# Designing a minibinder against an anti-sigma factor antagonist from Spongiactinospora

## The two sequences and the site

Target, possibly one domain of the full protein: MDDDTLTIATATRHGVLVVRPAGRLVWNTAGIWHSWLETLPQDRLDGPVLIDLAELAFLDATGVSCLINAHRHLRRPGAAVAFARPGARVTRWLQVTGLLALLPVFDTTEAALRSLLRPMVTP

Starting binder, a 69-residue minibinder: SVVSEVNKYGIQRFKLKSGRVINAPSFESKDGKDVWIILVQDPAGEMVSYIYYSEDKFEAKLEELKKQN

Predicted complex (target, then binder):
Amino acid sequence: MDDDTLTIATATRHGVLVVRPAGRLVWNTAGIWHSWLETLPQDRLDGPVLIDLAELAFLDATGVSCLINAHRHLRRPGAAVAFARPGARVTRWLQVTGLLALLPVFDTTEAALRSLLRPMVTP
Amino acid sequence: SVVSEVNKYGIQRFKLKSGRVINAPSFESKDGKDVWIILVQDPAGEMVSYIYYSEDKFEAKLEELKKQN
């Protein structure tokens, strides 16, 4: 059946691009994720990015790799990337892979936004 | 036995004869260190990771896993 679906919604909040994948980020849907990343206009990336995982129902090892790739591709000097609101299953995979210690992951959008909106340069 | 190799953006993924799926991305950690990771998932869904801060060790391990095929 069509169990392997992925949709990607975006919004802007306080100058932060909020990206919300919904459904399954897995081997068969990774192409959707990567195509979206490649088609995202660079003029939409003039500030920080928050990847909101609240509607991500499942990921496999390819899905974890997709999240890493988004972090790699979207971050820029002066414009950080963060993840927020992983569900229990996503959190377990990030824990067992060791990625919770390596990626900026927050329990709430508020915490992620606070981290992303900190001044990047201080005198 | 290797189904897929590398796209030009550094995502290395392939399937071994055992049915294991390997993904081998790299990135800069939140602490600013370059990290290479190998994610190995078996057909039952169990996932193991290997995390490296040395590209040479990462490549050596990746080649080892390809040869276990």
């Amino acid at each position: 059946m069509d169990d392997d679906t992925l949709t990607i919604a975006t919004a802007t909040r306080h100058g932060v691009l909020v990206v919300r994948p919904a459904g399954r980020l897995v081997w068969n849907t990774a192409g959707i994720w990567h195509s979206w990343l490649e088609t995202l206009p660079q003029d939409r990336l003039d500030g920080p990015v928050l990847i909101d995982l609240a509607e991500l129902a499942f990921l496999d090892a390819t899905g974890v790799s997709c999240l890493i790739n988004a972090h790699r591709h979207l971050r820029r000097p002066g414009a950080a990337v963060a993840f927020a609101r992983p569900g229990a299953r996503v959190t377990r995979w990030l824990q067992v892979t060791g990625l919770l210690a390596l990626l900026p992951v927050f329990d709430t959008t508020e915490a992620a936004l606070r981290s992303l909106l900190r001044p990047m340069v201080t005198p | 036995s290797v189904v897929s190799e590398v796209n030009k953006y550094g995502i290395q993924r392939f399937k071994l004869k055992s049915g294991r799926v390997i993904n081998a991305p790299s990135f800069e950690s939140k602490d600013g260190k370059d990290v290479w990771i190998i994610l190995v998932q078996d057909p039952a869904g169990e996932m193991v990771s290997y995390i490296y801060y040395s590209e040479d060790k990462f490549e050596a391990k990746l080649e080892e896993l390809k040869k276990q095929n």

Every structure and every outcome described here is computed; nothing has been measured in a laboratory.

In the modelled starting complex, the binder lays its strands across several target helices. Three areas matter. At one edge, the binder's R13, K15 and V21 meet the target's W27. In the middle, N23 hydrogen-bonds to T62, P25 touches S65 and I68, and L39, Q41 and M47 gather around A61. At the far edge, F27 sits among the target's I68, L99, L102 and L103, E28 forms a salt bridge with R75, and K30 pairs backbone to backbone with L102. S49 hydrogen-bonds to the backbone of T97.

Each mutant below is compared with the incumbent, the best design so far. At first, that is the starting binder.

## Q41R

Problem: Position 41 is on strand 4 of the binder. What happens when its neutral amide becomes a longer, positively charged side chain?

Solution: The Q41R mutant is less likely to bind, by the model, so the incumbent stays. Q41 rests against the target's D60 and A61 and hydrogen-bonds to A61's backbone. R41 keeps no steady contact, even with acidic D60 nearby. Arginine's bulk and charge probably suit this spot poorly.

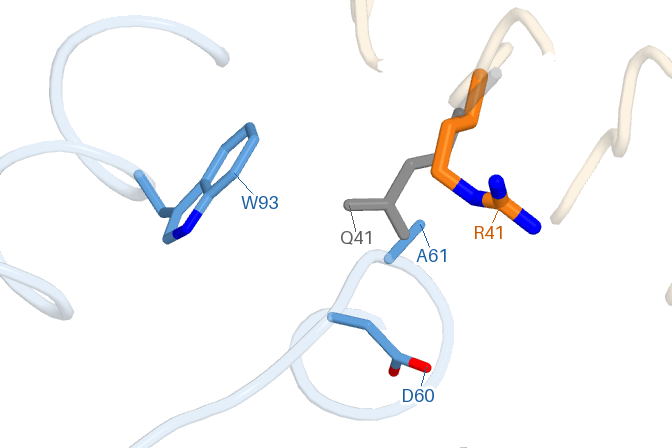
Close-up of Q41R, with the old side chain in gray, the new one in orange and the target's D60, A61 and W93 in blue. The close-ups each come from a single predicted structure, whose polar contacts are dashed; the text counts only contacts that most of the models share.

## Y53K

Problem: Y53 lies in a loop near the end of the binder. Can a flexible, charged lysine replace the aromatic ring?

Solution: By the score, Y53K is inferior, and the incumbent is kept. The tyrosine only grazes the target's L102, and the lysine has no steady contact at all. Losing an aromatic surface beside a greasy leucine may contribute, but so light a contact explains little.

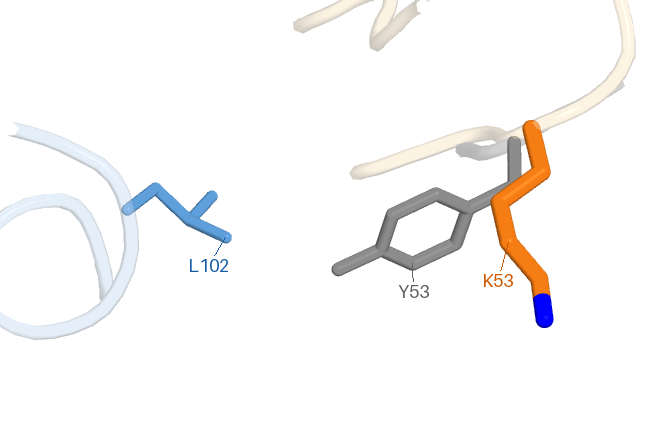
Close-up of Y53K, with the target's L102.

## K8S

Problem: K8 is on strand 1. What does exchanging this long, charged side chain for a small polar one do?

Solution: This mutant is superior by the score and becomes the incumbent. K8 has no steady target contact, while S8 just reaches H34. Elsewhere, the binder's R13 gains contact with T62 and Q41 loses contact with D60. These small shifts don't clearly explain the gain; removing an unpaired positive charge may help.

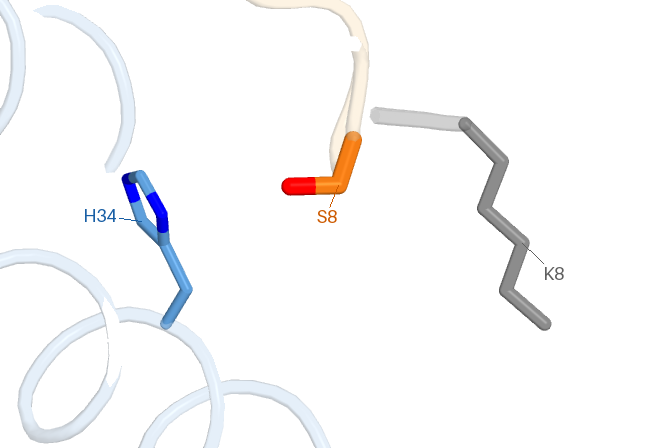
Close-up of K8S, with the old binder laid onto the new pose and the target's H34 drawn.

## D34E

Problem: Position 34 is on strand 4. Does it matter if the acid there becomes one carbon longer?

Solution: D34E is less likely to bind, by the model, and is not carried forward. D34 touches nothing on the target, whereas E34 forms a salt bridge with R72. Yet Y9 loses its backbone hydrogen bond to R72, and K15 loses contact with W27. The new charge pair may cost more nearby than it brings.

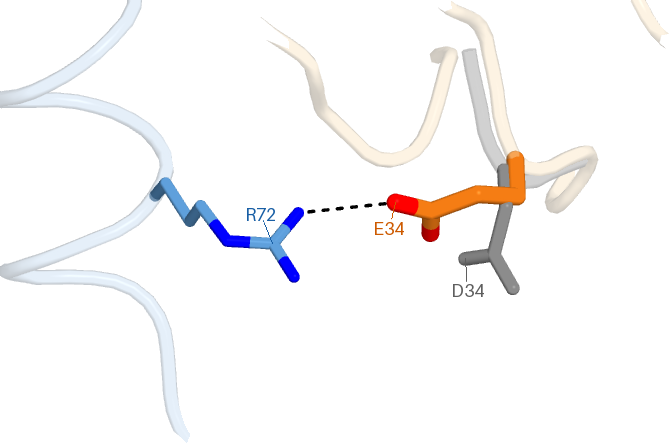
Close-up of D34E, with the target's R72.

## E28N

Problem: E28 is on strand 3. What if its acidic side chain becomes a shorter, neutral amide?

Solution: The mutation leaves a design that is far less likely to bind, by the model, so the incumbent remains. E28 has a salt bridge with the target's R75; N28 only brushes H71 and R75. R13 also loses its hydrogen bond to W27's backbone, though Y9 gains a backbone hydrogen bond to N69. Loss of the charge pair is a plausible cause here.

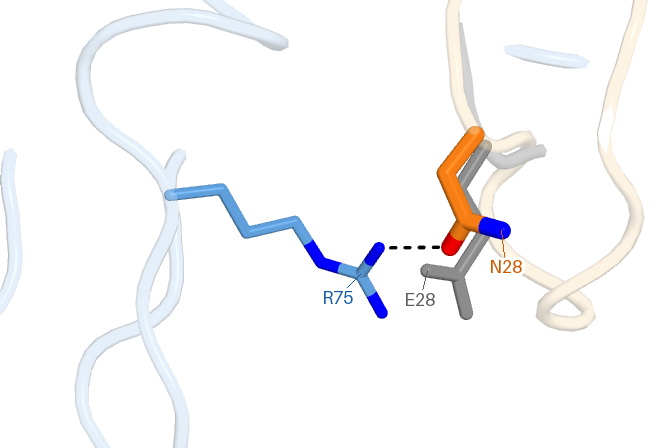
Close-up of E28N, with the target's R75.

## M47A

Problem: M47 is on strand 5. How much does the design depend on its long, greasy side chain?

Solution: Very little, it seems: M47A scores level with the incumbent, which is retained. M47 touches A61 and W93, and the much smaller A47 still meets W93. I51 picks up contact with G98 while R13 loses T62. The surviving contact with W93 may be enough to hold the prediction steady.

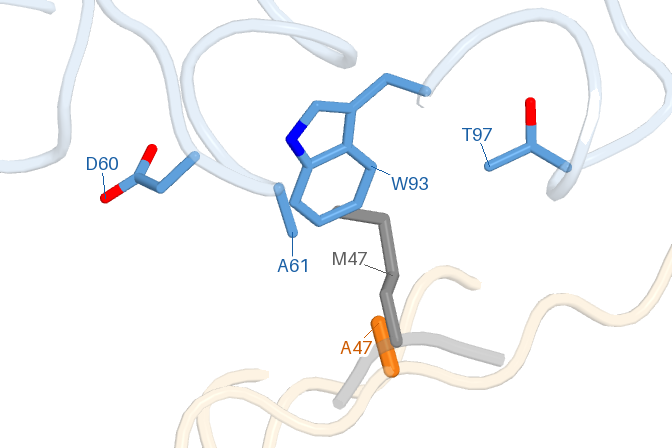
Close-up of M47A, with the target's D60, A61, W93 and T97.

## P25L

Problem: Position 25 is on strand 3, in the middle of the interface. What does a flexible aliphatic side chain do in place of the rigid proline?

Solution: P25L is superior by the score and becomes the new incumbent, on top of K8S. P25 touches S65 and I68; L25 keeps I68 alone. Around it, N23 gains a hydrogen bond to S65, K30 reaches L103, and Q41 meets D60 again. Leucine probably suits greasy I68 while letting its neighbors settle better.

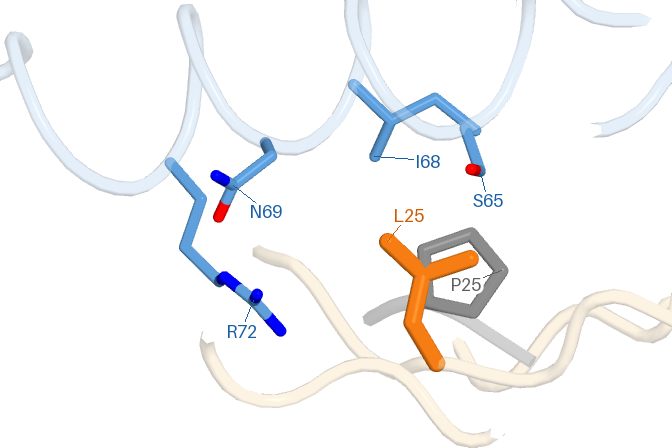
Close-up of P25L, with the target's S65, I68, N69 and R72.

## Q41V

Problem: Back on strand 4, what if position 41 takes a short, purely hydrophobic side chain?

Solution: By the model, the Q41V mutant is far less likely to bind, and the incumbent stands. Q41 has D60, A61 and a hydrogen bond to A61's backbone; V41 keeps only the contact with A61. N23 also loses its contact and hydrogen bond with T62, and K15 loses W27. Valine is probably too short to cover what glutamine covers.

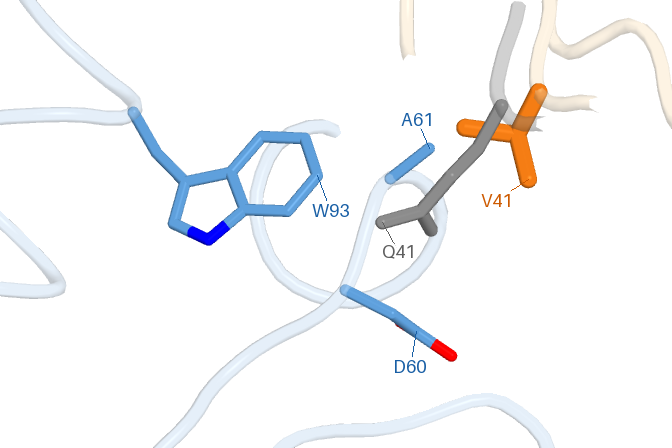
Close-up of Q41V, with the target's D60, A61 and W93.

## D34E on the newer incumbent

Problem: Does the longer acid on strand 4 behave the same way now that S8 and L25 are both present?

Solution: This time the mutant is on a par with the incumbent by the score, so nothing changes hands. Neither D34 nor E34 has a steady target contact, and the earlier salt bridge with R72 does not appear. With no contact on either side of the swap, a level result is unsurprising.

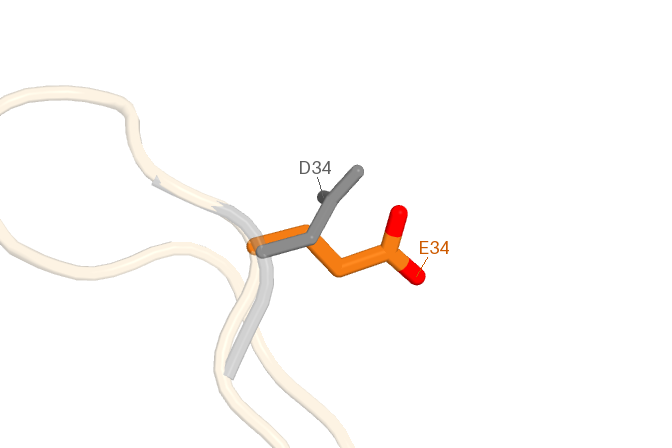
Close-up of D34E, where no target residue is close enough to be drawn.

## S49H

Problem: S49 is on strand 5. Can a larger, aromatic but still polar side chain take its place?

Solution: S49H is inferior by the score and is dropped. S49 hydrogen-bonds to T97's backbone and touches T97. H49 keeps that touch but bonds to V96's backbone instead. Nearby, L39 loses S65, and M47 loses D60 and V64. The larger ring may crowd a spot that suits a small side chain.

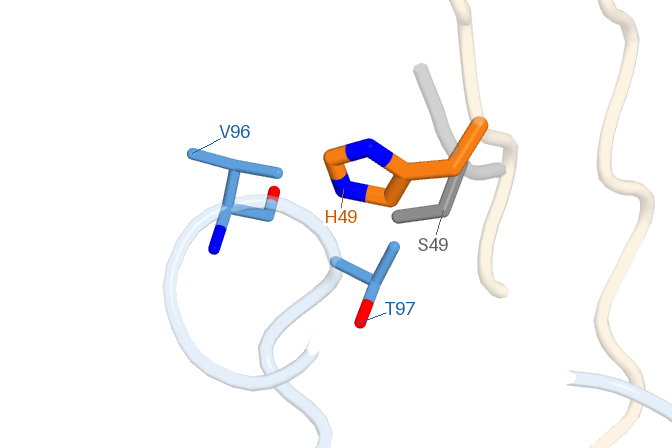
Close-up of S49H, with the target's V96 and T97.

## I51H

Problem: I51 is also on strand 5. What follows from trading its aliphatic side chain for a polar ring?

Solution: There is no real change by the score, and the incumbent stays. I51 makes only slight contact with T97 and L102. H51 hydrogen-bonds to T97's backbone and rests on G98, while M47 loses D60. The new polar contact may simply offset what is lost.

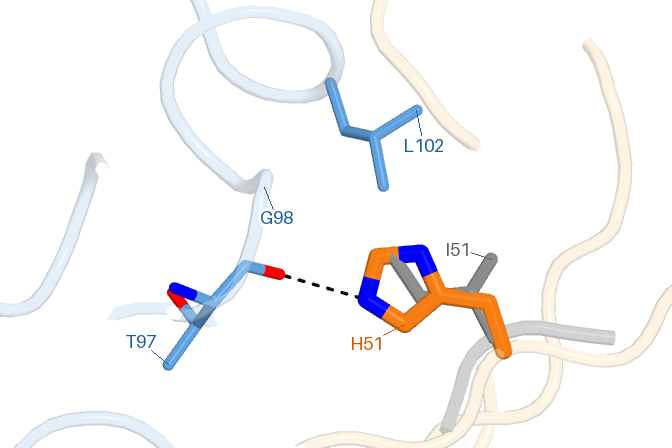
Close-up of I51H, with the target's T97, G98 and L102.

## L25F

Problem: Position 25 on strand 3 now holds leucine. Is a larger, aromatic side chain an improvement there?

Solution: No: L25F is far less likely to bind, by the model, and leucine is kept. L25 touches I68, and F25 touches both S65 and I68. However, L39 trades S65 for A61, and M47 loses D60 and V64. The bulkier ring gains contact locally but probably disturbs its neighbors.

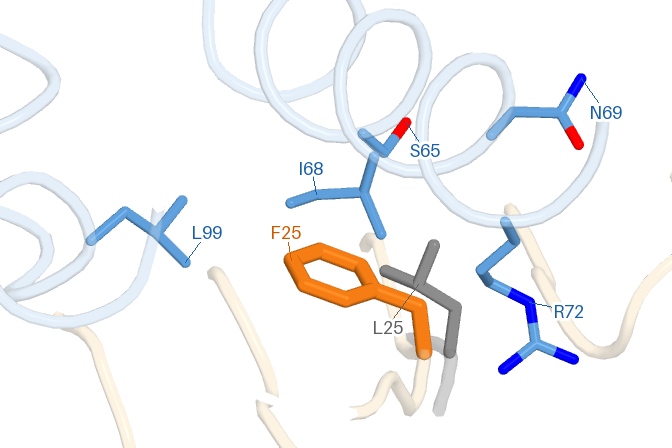
Close-up of L25F, with the target's S65, I68, N69, R72 and L99.

## F27Y

Problem: F27 is on strand 3. What does adding one hydroxyl group to its ring do?

Solution: The mutant is inferior by the score, so F27 remains. F27 sits among I68, R72, L99, L102 and L103. Y27 keeps I68 and L103, and gains H71 along with hydrogen bonds to H71 and to L102's backbone. But S29 loses L102, and K30 loses its backbone pairing there. A polar group probably fits this greasy pocket poorly.

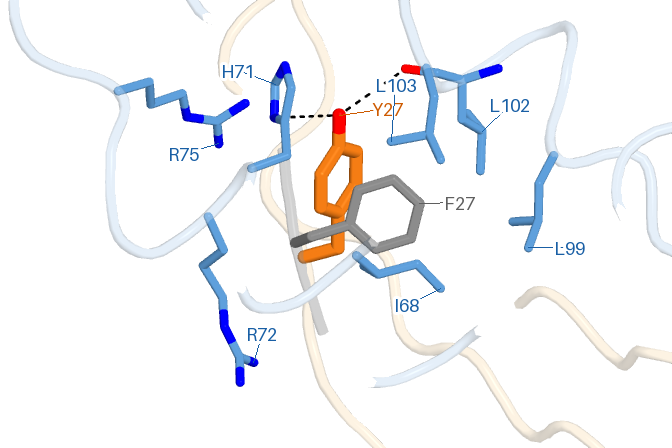
Close-up of F27Y, with the target's I68, H71, R72, R75, L99, L102 and L103.

## K30W

Problem: K30 is in the loop after strand 3. Does a large aromatic side chain serve better than a charged one?

Solution: K30W ties with the incumbent by the score and is not adopted. K30 pairs with L102's backbone and touches L102, L103 and P104. W30 keeps all of that, adds F106 and gains a backbone hydrogen bond to R75. The contacts don't say why these additions bring no predicted benefit.

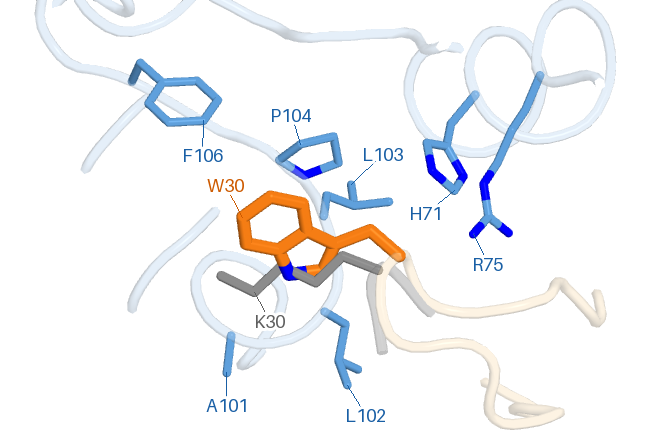
Close-up of K30W, with the target's H71, R75, A101, L102, L103, P104 and F106.

## K30Y

Problem: At the same loop position, how does a smaller aromatic side chain with a hydroxyl fare?

Solution: Once more the score barely moves, and the incumbent holds its place. Y30 keeps the backbone pairing with L102 and the contacts with L103 and P104, and its backbone also hydrogen-bonds to R75. Only the side chain's contact with L102 goes. The preserved backbone pairing may matter more than the side chain's identity.

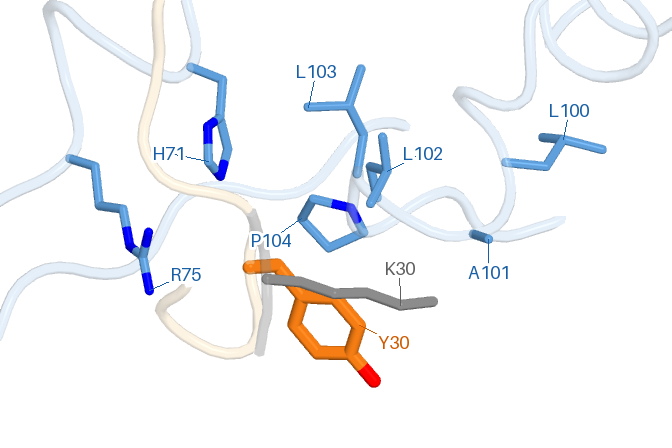
Close-up of K30Y, with the target's H71, R75, L100, A101, L102, L103 and P104.

## E28N on the newer incumbent

Problem: With L25 now beside it on strand 3, does position 28 still respond to the loss of its negative charge?

Solution: The E28N mutant is now about as likely to bind as the incumbent, by the model, which therefore stays. E28 has its salt bridge with R75; N28 loses it but gains a backbone hydrogen bond to R75. That bond may compensate in part. It is absent from the earlier, much poorer E28N result, made with P25 in place.

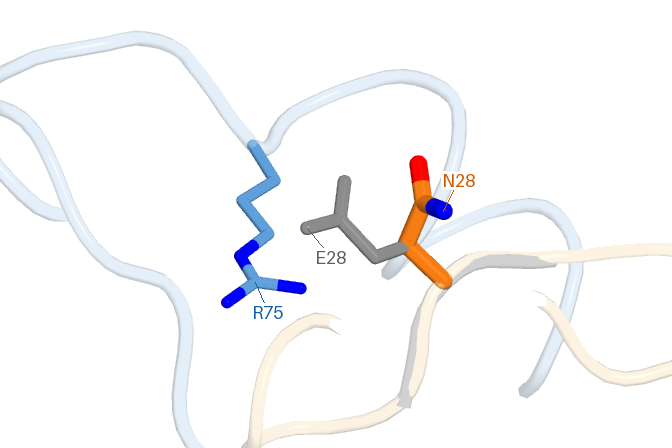
Close-up of E28N, with the target's R75.

## Q41K

Problem: Position 41 on strand 4 is tried with a long, flexible, positive side chain. Does it find a partner?

Solution: It does not, and Q41K is far less likely to bind, by the model. The incumbent is unchanged. Glutamine's contacts with D60 and A61 and its hydrogen bond to A61's backbone shrink to a faint touch on A61, and M47 loses D60. As with arginine, a charged side chain appears unsuited to this spot.

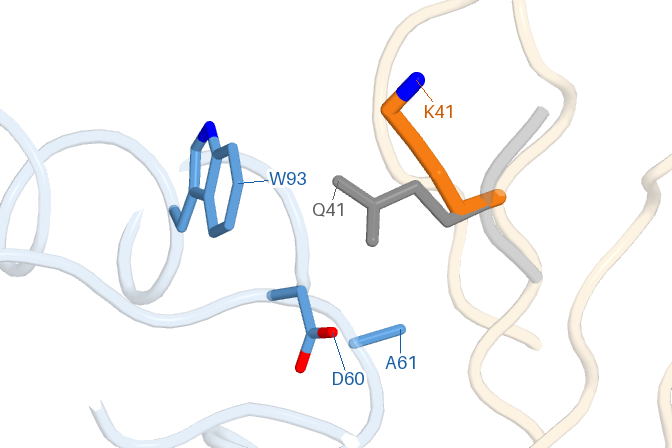
Close-up of Q41K, with the target's D60, A61 and W93.

## I51V

Problem: On strand 5, what does trimming isoleucine to the slightly smaller valine do?

Solution: I51V is indistinguishable from the incumbent by the score, so I51 stays. Both side chains make the same slight contacts with T97 and L102. Such a small, like-for-like change at a lightly used position would be expected to matter little.

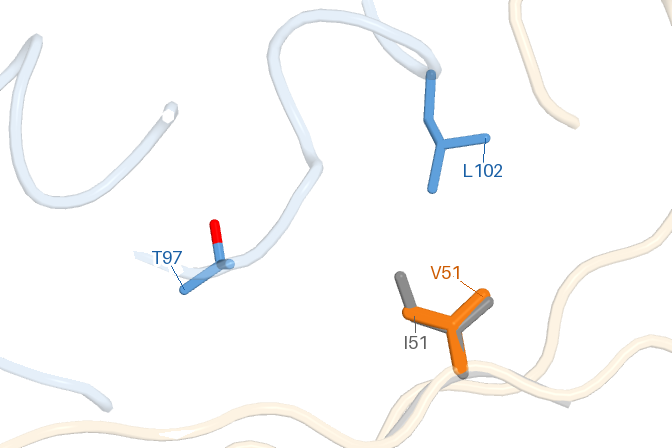
Close-up of I51V, with the target's T97 and L102.

## Q41M

Problem: Can position 41 take a side chain that is long like glutamine's but uncharged and greasy?

Solution: It can, though without benefit: Q41M matches the incumbent by the score and is not carried forward. M41 keeps D60 and swaps A61 for W93, giving up the hydrogen bond to A61's backbone. Length without charge may be what counts here, since shorter valine and charged lysine and arginine all do worse.

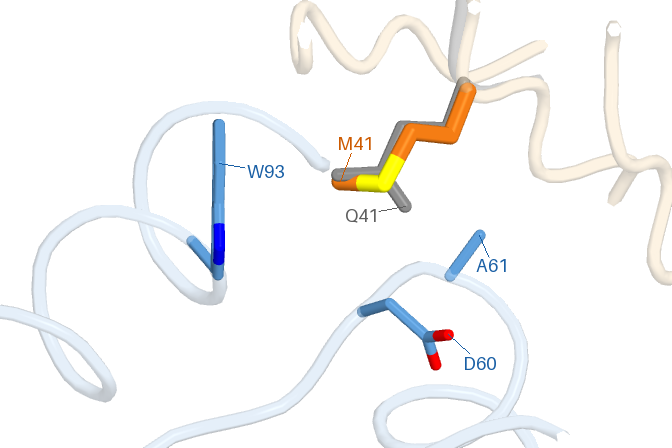
Close-up of Q41M, with the target's D60, A61 and W93.

## The best design

The best design overall is the starting binder with K8S and P25L. By the model, it is far more likely to bind than the start.

Final binder: SVVSEVNSYGIQRFKLKSGRVINALSFESKDGKDVWIILVQDPAGEMVSYIYYSEDKFEAKLEELKKQN

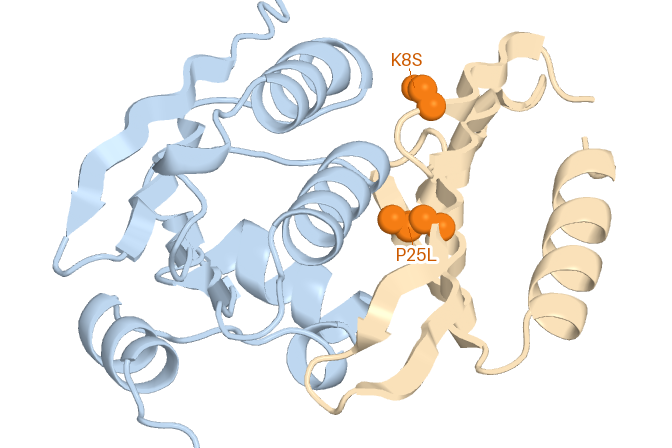
The whole final complex, with the target in pale blue, the binder in pale orange and the side chains that differ from the start as orange spheres.

## What this target wants from a binder

The predictions favor a greasy center framed by well-placed polar contacts. At position 25, facing the target's I68, they prefer leucine to both rigid proline and bulky phenylalanine. At position 27, among I68, L99, L102 and L103, they prefer phenylalanine to tyrosine, so extra polarity is best avoided there.

Position 41, beside D60 and A61, calls for a long, uncharged side chain. Glutamine and methionine score alike, while arginine, lysine and valine lose ground. The acid at D60 is no reason to place a positive charge opposite it. At position 49, next to T97, small serine is favored over histidine.

Some lessons depend on the background. Asparagine at position 28 scores far worse than glutamate beside P25 but level with it beside L25, so the salt bridge with R75 looks helpful rather than always essential. Glutamate at position 34 goes from worse to neutral between the same two backgrounds, and its salt bridge with R72 brought no predicted gain.

Positions 30 and 51 tolerate quite different side chains, so they offer room to adjust other properties. Position 47 accepts alanine, though that was tried only before P25L. At the edges, serine beats lysine at position 8 and tyrosine beats lysine at position 53, for reasons the contacts leave largely open.

Other contacts in the final model were never varied: R13, K15 and V21 against W27, N23 with T62 and S65, and L39 against V64, S65 and T97. They look worth preserving, but that is an inference from the modelled structure, not a tested result.